# Antibody Fv design against a Lachnospiraceae PqqD family protein

Target, a PqqD family protein from Lachnospiraceae: MGRKKEKKENYLDYVFMKNPAYAWKEKEDGLVCLIIEWKGFYHWLAQKVFHRPKQSEIAMDALGSFVWKQLDGKRDMHEVAELVKQEFGEKADPVYERLIKFVEIMRDNKFVLLKEERKDA

Starting Fv, numbered sequentially along each chain: VH: QVQLVESGGGVVQPGRSLRLSCAASGFTFRNYKMHWVRQAPGKGLEWVAIIYRDPDNKYYADSVKGRFTISRDNSKNTLHLQMNSLRAEDTAIYYCARHNYSDDPSHLSLFLDVWGQGTTVTVSS VL: QSVLTQPPSVSEAPRQRVTISCSGSSSDFGKLFLNWYQQFPGKAPKLLIYYNNKRPSGVSDRFSGSKSGTSASLAISGLQSEDEAYYYCAAYLILAHSMVFGGGTKLTVL

This is the structural model for those sequences.
Amino acid sequence: MGRKKEKKENYLDYVFMKNPAYAWKEKEDGLVCLIIEWKGFYHWLAQKVFHRPKQSEIAMDALGSFVWKQLDGKRDMHEVAELVKQEFGEKADPVYERLIKFVEIMRDNKFVLLKEERKDA
Amino acid sequence: QVQLVESGGGVVQPGRSLRLSCAASGFTFRNYKMHWVRQAPGKGLEWVAIIYRDPDNKYYADSVKGRFTISRDNSKNTLHLQMNSLRAEDTAIYYCARHNYSDDPSHLSLFLDVWGQGTTVTVSS
Amino acid sequence: QSVLTQPPSVSEAPRQRVTISCSGSSSDFGKLFLNWYQQFPGKAPKLLIYYNNKRPSGVSDRFSGSKSGTSASLAISGLQSEDEAYYYCAAYLILAHSMVFGGGTKLTVL
Repeated sequence: MGRKKEKKENYLDYVFMKNPAYAWKEKEDGLVCLIIEWKGFYHWLAQKVFHRPKQSEIAMDALGSFVWKQLDGKRDMHEVAELVKQEFGEKADPVYERLIKFVEIMRDNKFVLLKEERKDA
Repeated sequence: QVQLVESGGGVVQPGRSLRLSCAASGFTFRNYKMHWVRQAPGKGLEWVAIIYRDPDNKYYADSVKGRFTISRDNSKNTLHLQMNSLRAEDTAIYYCARHNYSDDPSHLSLFLDVWGQGTTVTVSS
Repeated sequence: QSVLTQPPSVSEAPRQRVTISCSGSSSDFGKLFLNWYQQFPGKAPKLLIYYNNKRPSGVSDRFSGSKSGTSASLAISGLQSEDEAYYYCAAYLILAHSMVFGGGTKLTVL
């Protein structure tokens, strides 16, 4: 269902935050890695029996690392997009499409969460 | 027609309080971040405060932090500025302004696209 | 201090070109997207330039913006008496959730 044309509520008005269930670190080169702890009985069994590691790391590229660091539960995607454009210039283009795609992937994997917006009735 | 109208200005003594209001019309107020910007007599523009669409998400210039509180009432389409512990240097015309973004995705920039006429606050003994 | 610095005034004859400078004291100045605002006496400011050099609809192409690493300029060509106003550069500092204005420049058309 579309919104009224004169006012739009679009993806760039959304505010996202990092999911606190996942640790992350910044490497010496400034790139971000997510740290995924494998939990539950089947993961416990994999660790005990098959000597699988307790955790996995998911590395991000330069653009993804920069975006990740800006998701603070306060600034919206307009601001994040402008920060990306400021940092990378034309290399970020098309900035809206790339940003939305990245955030949707992170959201689908539960690595980021949509911040609940308060609305007056 | 998009419009912002400030009110609540006046003459007050140092240390007193004043509450400014900004009535918005002609647009969906709740969808926009809003600002207060002031201008002392014969001086330039000074940014004062911003409030996001989420009314709890707000920030202030260092010169007013702890003394001023920005707020919004989305059901009444009004923006407010509660000014406490007023000082002579707070004497200014206070404008409310609407935060907007370029509609050109290749040239992202934010700007203040709609301003009110201003309301005058004078702090003098 | 993150301050945008402008000359207090500039003047030039009609039909000539004038530039108004804006410089930043921060190493991050080169990354900022600047706005320029025009303000006539007794009136609210009006957006003139965004993204360093882009004009909104309805703004004359006599106005142009430019920016290099440490400095930015607003240029006004073909000066007219109605161009007499105050001109402010500005930037929204996204990381600080704040906006900063230059001190403003009064343009006089001689």

All structures and binding outcomes described here were predicted by computation rather than measured.

## Round 1: heavy Y52R and D56Y

Heavy Y52R and D56Y, both in CDR-H2, were predicted to be favorable for binding. Y52 had hydrogen-bonded to target E79; arginine formed a salt bridge with that acid and a hydrogen bond to the target's K74 backbone. Y56 gave up aspartate's salt bridge to target R118 but lay against R118, D120 and A121, bonding to the D120 backbone. The pose shifted, and heavy D54 took over the pairing with R118, which may have offset the loss. Both replacements were carried forward.

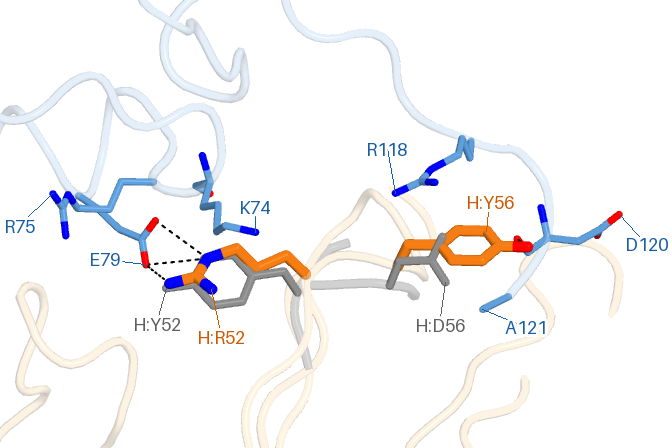
Heavy Y52R and D56Y, with old side chains in gray, new ones in orange and target residues, including K74, E79, R118 and D120, in blue. Here and below, any dashes link polar atoms that lie close in one sampled model; the text goes by what most predictions agree on, which may be fewer bonds.

## Round 2: heavy N31G and Y56F

With heavy N31G and Y56F, the modelled complex seemed much more loosely bound. N31, in CDR-H1, had only grazed target K7 and E9, and glycine made no lasting contact. Lacking tyrosine's hydroxyl, F56 touched only target R118. Heavy Y32 and R53 also lost their contacts with target K7 and E9, respectively. Either replacement could have been responsible, and neither was kept.

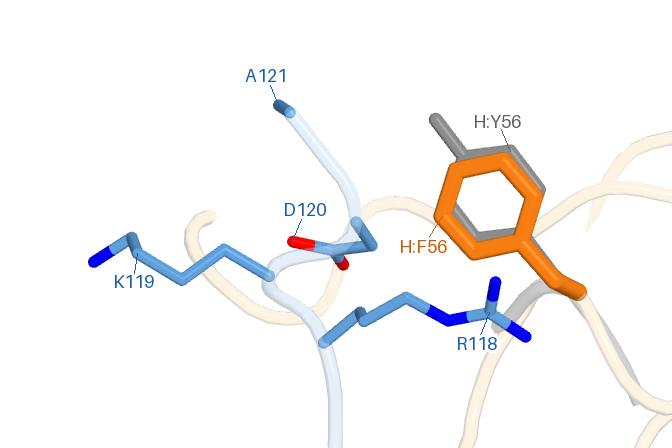
Heavy Y56F beside target R118, D120 and A121.

## Round 3: heavy Y59K and light F33T

Heavy Y59K with light F33T was worth a look, because it severely impaired predicted binding. Y59, in CDR-H2, had rested against target K74, and F33, in CDR-L1, had covered target E82, K85 and Q86. The variant could not be placed reliably, so any explanation is tentative: lysine may have repelled K74, or threonine may have been too small to cover the helix. The round 1 design remained the best so far.

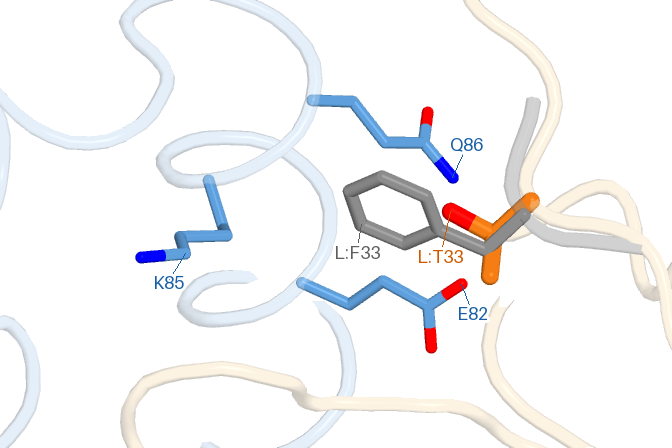
Light F33T near target E82, K85 and Q86, with the variant laid onto the earlier pose.

## Round 4: heavy Y56N and D103L

Heavy Y56N and D103L were computed to be unfavorable for binding. Asparagine kept none of tyrosine's contacts with the target's C-terminal loop. In CDR-H3, L103 reached target E9, whereas aspartate had been unengaged. The pose moved, and heavy R53 lost contacts with target E9 and E117 while bonding to the D13 backbone. The new contacts apparently did not compensate, and the pair was discarded.

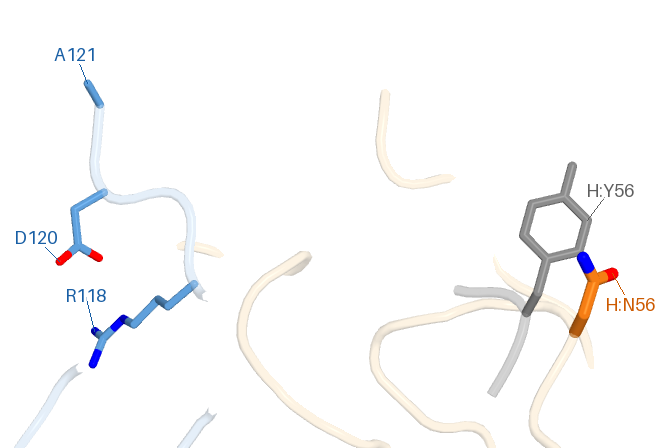
Heavy Y56N near target R118, D120 and A121.

## Round 5: heavy H99F, heavy Y101H and light L95Y

With heavy H99F, heavy Y101H and light L95Y, the complex seemed more tightly bound in the prediction. CDR-H3 position 99 had no stable target contact before or after. H101 preserved tyrosine's contact and hydrogen bond with target H78 but no longer reached K7. In CDR-L3, Y95 met target L83, as leucine had. Heavy R52 settled against target K74, yet the contacts did not clearly explain the gain. All three replacements joined the best design so far.

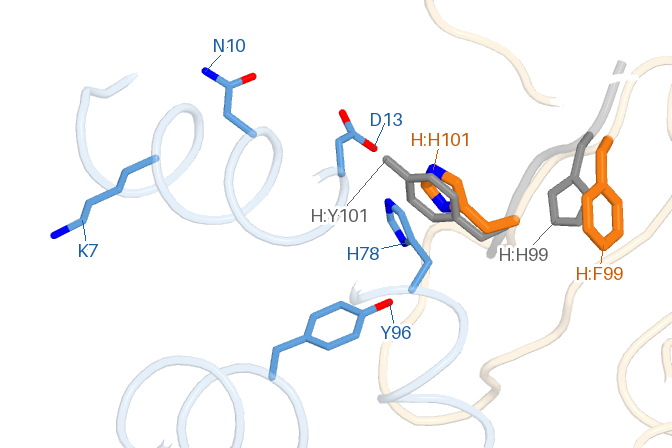
Heavy Y101H and H99F, with target K7, D13, H78 and Y96.

## Round 6: heavy L110D and light F33W

Heavy L110D with light F33W deserved attention, because it sharply impaired predicted binding. L110, in CDR-H3, had lain against target E79 and E82, its backbone bonding to E82, which light F33 also touched. No dependable pose emerged. Aspartate plausibly repelled the glutamates, although the bulkier tryptophan might also have crowded the helix. Neither was retained.

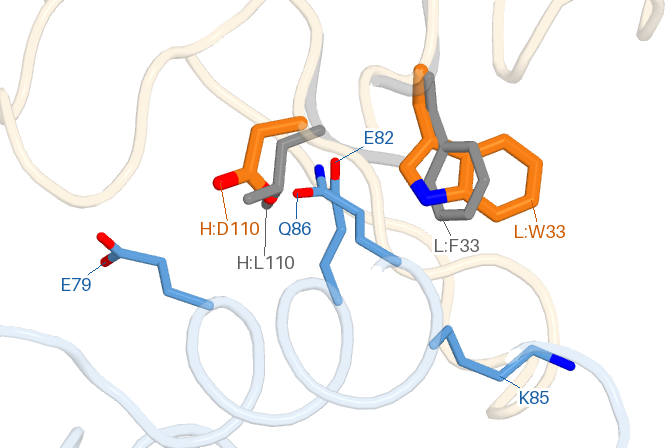
Heavy L110D and light F33W near target E79, E82, K85 and Q86, with the variant laid onto the earlier pose.

## Round 7: heavy D54F, Y56V and H101Q

Heavy D54F, Y56V and H101Q were predicted to be strongly unfavorable for binding. F54 touched target E117 but could not reproduce aspartate's salt bridge to R118. V56 only brushed the same loop, and Q101 lost the hydrogen bond to target H78. The salt bridges from heavy K33 to target E79 and heavy R53 to target E117 also disappeared. Such scattered losses implicated no single replacement, and the set was dropped.

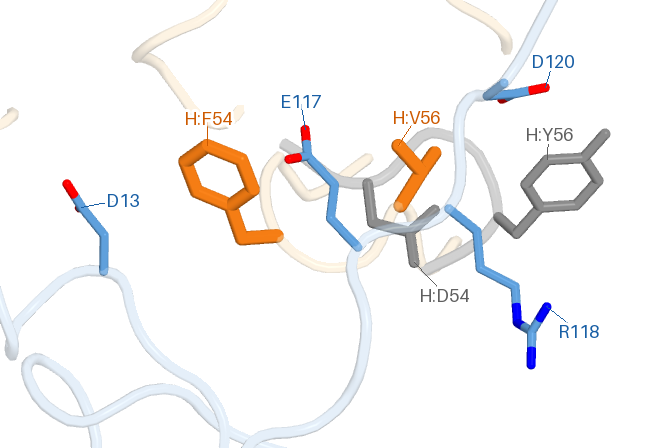
Heavy D54F and Y56V near target E117, R118 and D120, with the old binder laid onto the new pose.

## Round 8: heavy P55V and L110S

With heavy P55V and L110S, the modelled complex seemed about as tightly bound as before. In CDR-H2, valine lost proline's contact with target A121. S110 gave up leucine's packing against target E79 and E82 but hydrogen-bonded to E82, suggesting that a small, uncharged polar group could serve here. Heavy R52 and D54 lost their links to target K74 and R118, respectively. The round 5 design remained the best so far.

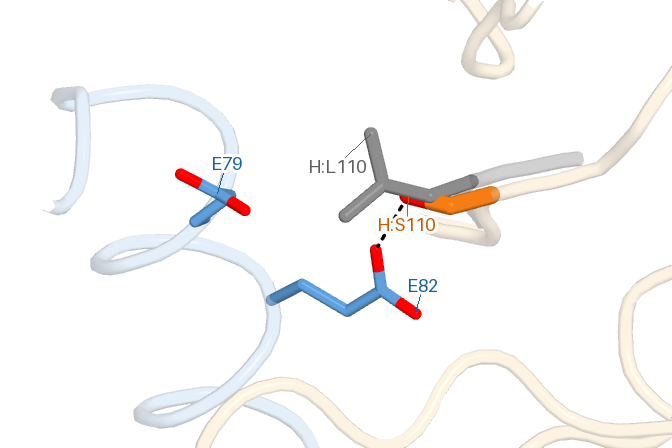
Heavy L110S beside target E79 and E82.

## Round 9: heavy H101Y and L108P

Heavy H101Y with L108P was worth a look, because it improved predicted binding to the target. The restored Y101 leaned on target H78 without histidine's hydrogen bond. P108, also in CDR-H3, kept leucine's contacts with target A81, E82, K85 and Y96 and added V95. The backbones of heavy S102 and S106 gained hydrogen bonds to target Y96 and K85, respectively.

Proline restricts backbone motion and may have held the loop in a suitable shape, though its effect was not isolated. The gain came despite heavy framework D73 approaching the like-charged target D120. Both replacements were carried forward.

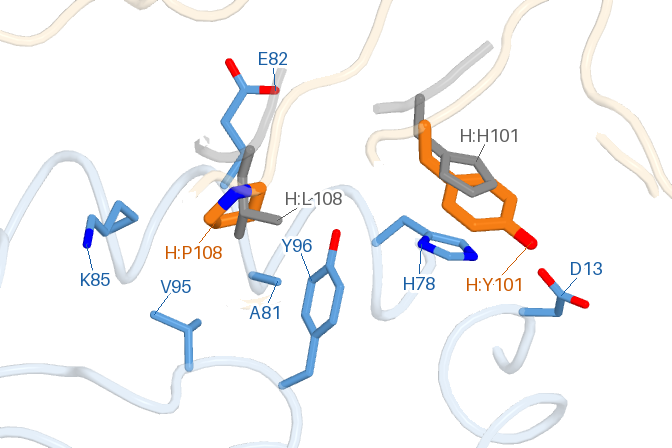
Heavy L108P and H101Y, with target H78, A81, E82, K85, V95 and Y96.

## Round 10: heavy N57Q and light Y92H

Heavy N57Q and light Y92H were unfavorable for predicted binding. In CDR-H2, glutamine still touched target K74 but lost asparagine's hydrogen bond to its backbone. In CDR-L3, histidine lost tyrosine's contact and hydrogen bond with target E79. One side chain was probably too long for its partner and the other too short. Both were set aside.

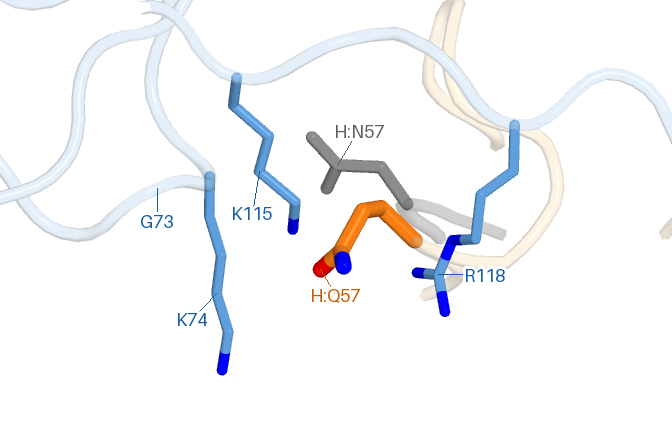
Heavy N57Q near target G73 and K74.

## Round 11: heavy S102W and P108R

With heavy S102W and P108R, the computed complex seemed far more loosely bound. W102 lost the backbone hydrogen bond to target Y96. R108 bonded to Y96 and touched target L12 and H78, but left proline's site among A81, E82, K85 and V95. Heavy P105 also came away from Y96. The large side chains likely disturbed the fit of CDR-H3, and they were not kept.

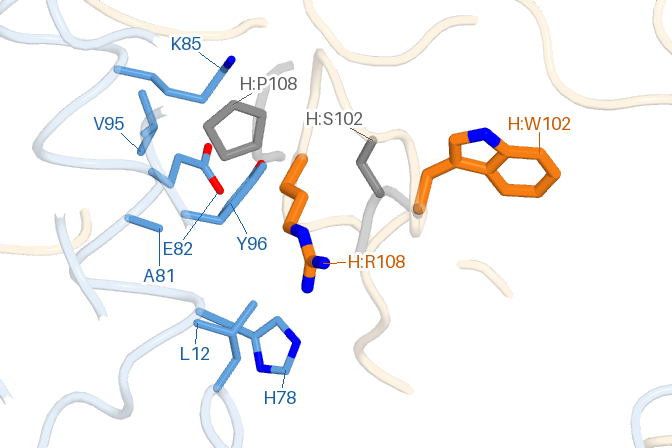
Heavy P108R and S102W, with target L12, H78, A81, K85, V95 and Y96.

## Round 12: heavy Y101R and light I94R

Heavy Y101R with light I94R merited a look, because it greatly impaired modelled binding. R101 still touched target H78. In CDR-L3, I94 had fitted against target R75, E79, E82 and L83; arginine kept only the L83 contact and the backbone hydrogen bond to R75. Light Y95 lost L83 as well. No salt bridge to the nearby glutamates appeared, so the lost packing seemingly went uncompensated. The pair was discarded.

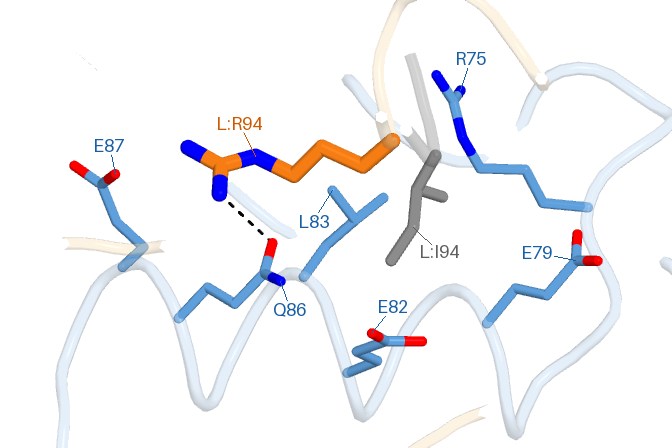
Light I94R near target R75, E79, E82 and L83.

## Round 13: heavy N57Q and L110I

Heavy N57Q and L110I were predicted to be unfavorable for binding. Q57 again missed the target's K74 backbone, and heavy R52 lost its hold on K74 too. I110 preserved leucine's interactions with target E79 and E82 but not H78. Both variants carrying glutamine had fallen back, suggesting that asparagine's length mattered, although each included another replacement. The round 9 design remained the best so far.

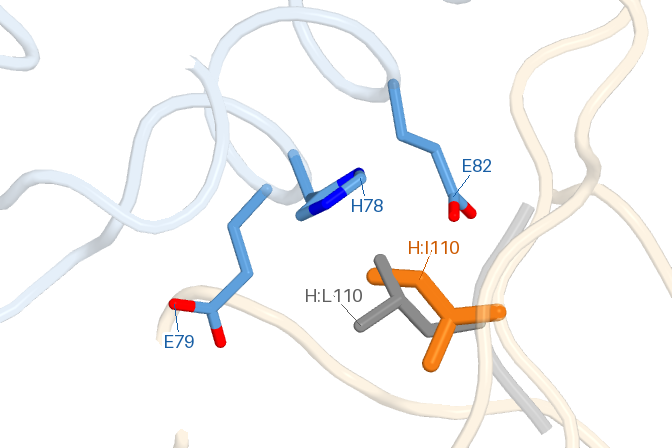
Heavy L110I beside target H78, E79 and E82.

## Round 14: heavy S102R, heavy P108T and light F33A

With heavy S102R, heavy P108T and light F33A, the predicted complex seemed much more loosely bound. R102 lost the backbone bond to target Y96. T108 formed hydrogen bonds with target E82 and Y96 but abandoned A81, K85 and V95. Light A33 scarcely reached the helix that phenylalanine had covered. New polar contacts apparently could not make up for the lost packing, and none of the replacements was retained.

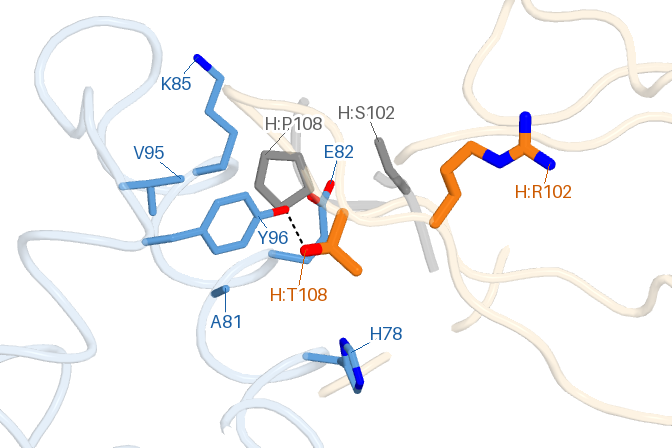
Heavy P108T and S102R, with target H78, A81, E82, K85, V95 and Y96.

## Round 15: heavy R53H, Y56H and S109K

Heavy R53H, Y56H and S109K were instructive, because together they severely impaired predicted binding. R53, in CDR-H2, had formed salt bridges with target D13 and E117, Y56 had touched target R118 and A121, and S109, in CDR-H3, had skimmed target E82. The variant's pose was too uncertain to interpret. Histidine, shorter than arginine and mostly uncharged, would probably not sustain those bridges. The set was dropped.

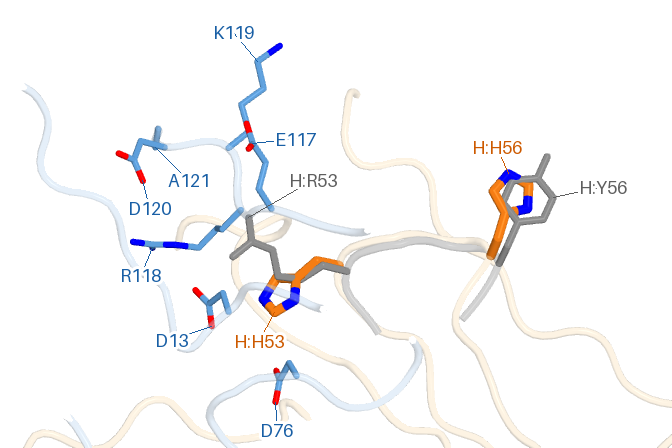
Heavy R53H and Y56H near target D13, E117, R118 and A121.

## Round 16: heavy Y56D and light I94V

Heavy Y56D and light I94V were roughly neutral for predicted binding. D56 made no persistent target contact. Light V94 lost target R75 but kept E79, E82 and L83, preserving most of isoleucine's fit. Tyrosine at heavy 56 thus appeared dispensable here, which cautioned against blaming earlier setbacks on its removal alone. The best design so far was unchanged.

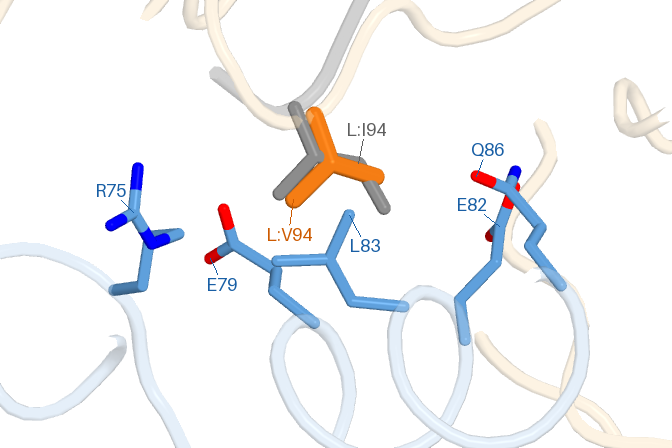
Light I94V near target R75, E79, E82 and L83.

## Round 17: heavy R53N and S102R

With heavy R53N and S102R, the modelled complex seemed far more loosely bound. Asparagine lost arginine's salt bridges to target D13 and E117, while R102 this time kept the backbone bond to target Y96. Heavy K33 gained a bridge to target D13 but lost E79, and heavy R52 left target K74. Removing the charge at 53 plausibly unsettled this network, though S102R may have contributed. Neither was kept.

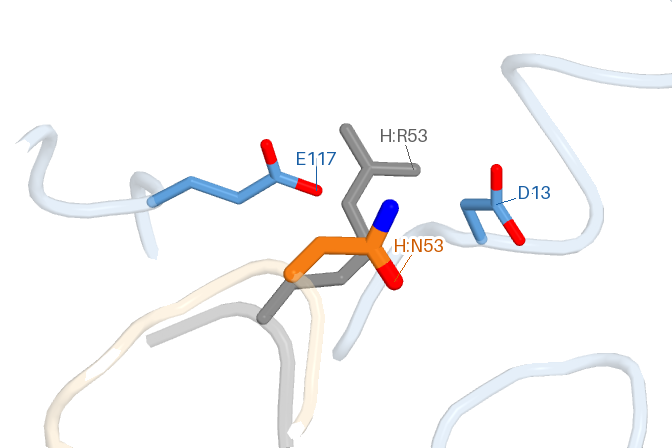
Heavy R53N near target D13 and E117.

## The final design

The best design overall came from round 9 and was predicted to bind far better than the start, with a confidently modelled interface. It carried heavy Y52R, D56Y, H99F and L108P, together with light L95Y.

Final sequence: VH: QVQLVESGGGVVQPGRSLRLSCAASGFTFRNYKMHWVRQAPGKGLEWVAIIRRDPYNKYYADSVKGRFTISRDNSKNTLHLQMNSLRAEDTAIYYCARFNYSDDPSHPSLFLDVWGQGTTVTVSS VL: QSVLTQPPSVSEAPRQRVTISCSGSSSDFGKLFLNWYQQFPGKAPKLLIYYNNKRPSGVSDRFSGSKSGTSASLAISGLQSEDEAYYYCAAYLIYAHSMVFGGGTKLTVL

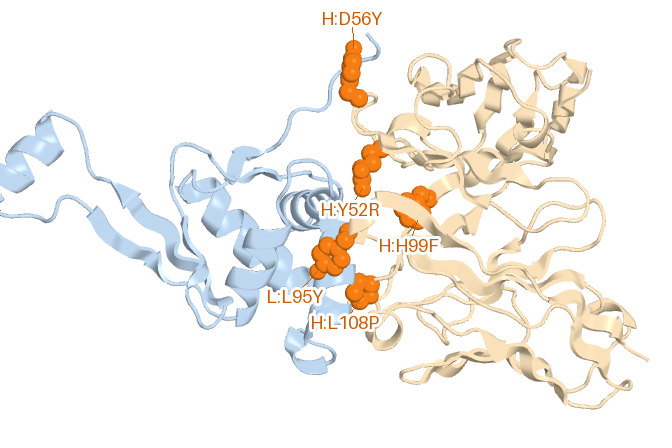
The final complex, with the target in pale blue, the binder in pale orange and side chains that differ from the start as orange spheres.

## What this target wants from a binder

The predictions favored complementary charges from the heavy chain: K33 facing target D76 and E79, R52 facing E79, R53 facing D13 and E117, and D54 facing R118. They also favored hydrogen-bonding groups of the right length, with heavy N57 at the target's K74 backbone and light Y92 at target E79.

The helical surface, although rich in charge, favored close nonpolar packing. Heavy P108 fitted among target A81, K85, V95 and Y96, light F33 covered target E82, K85 and Q86, and light I94 or V94 met target E79, E82 and L83. Heavy 101 accepted tyrosine or histidine against target H78, while heavy 56 appeared less demanding.

Because replacements were always combined, individual preferences remain inferences. The predictions argued against removing heavy R53, lengthening heavy N57, resizing light F33, placing an acid at heavy 110, enlarging heavy S102, or putting arginine in the packed sites at heavy 108 and light 94.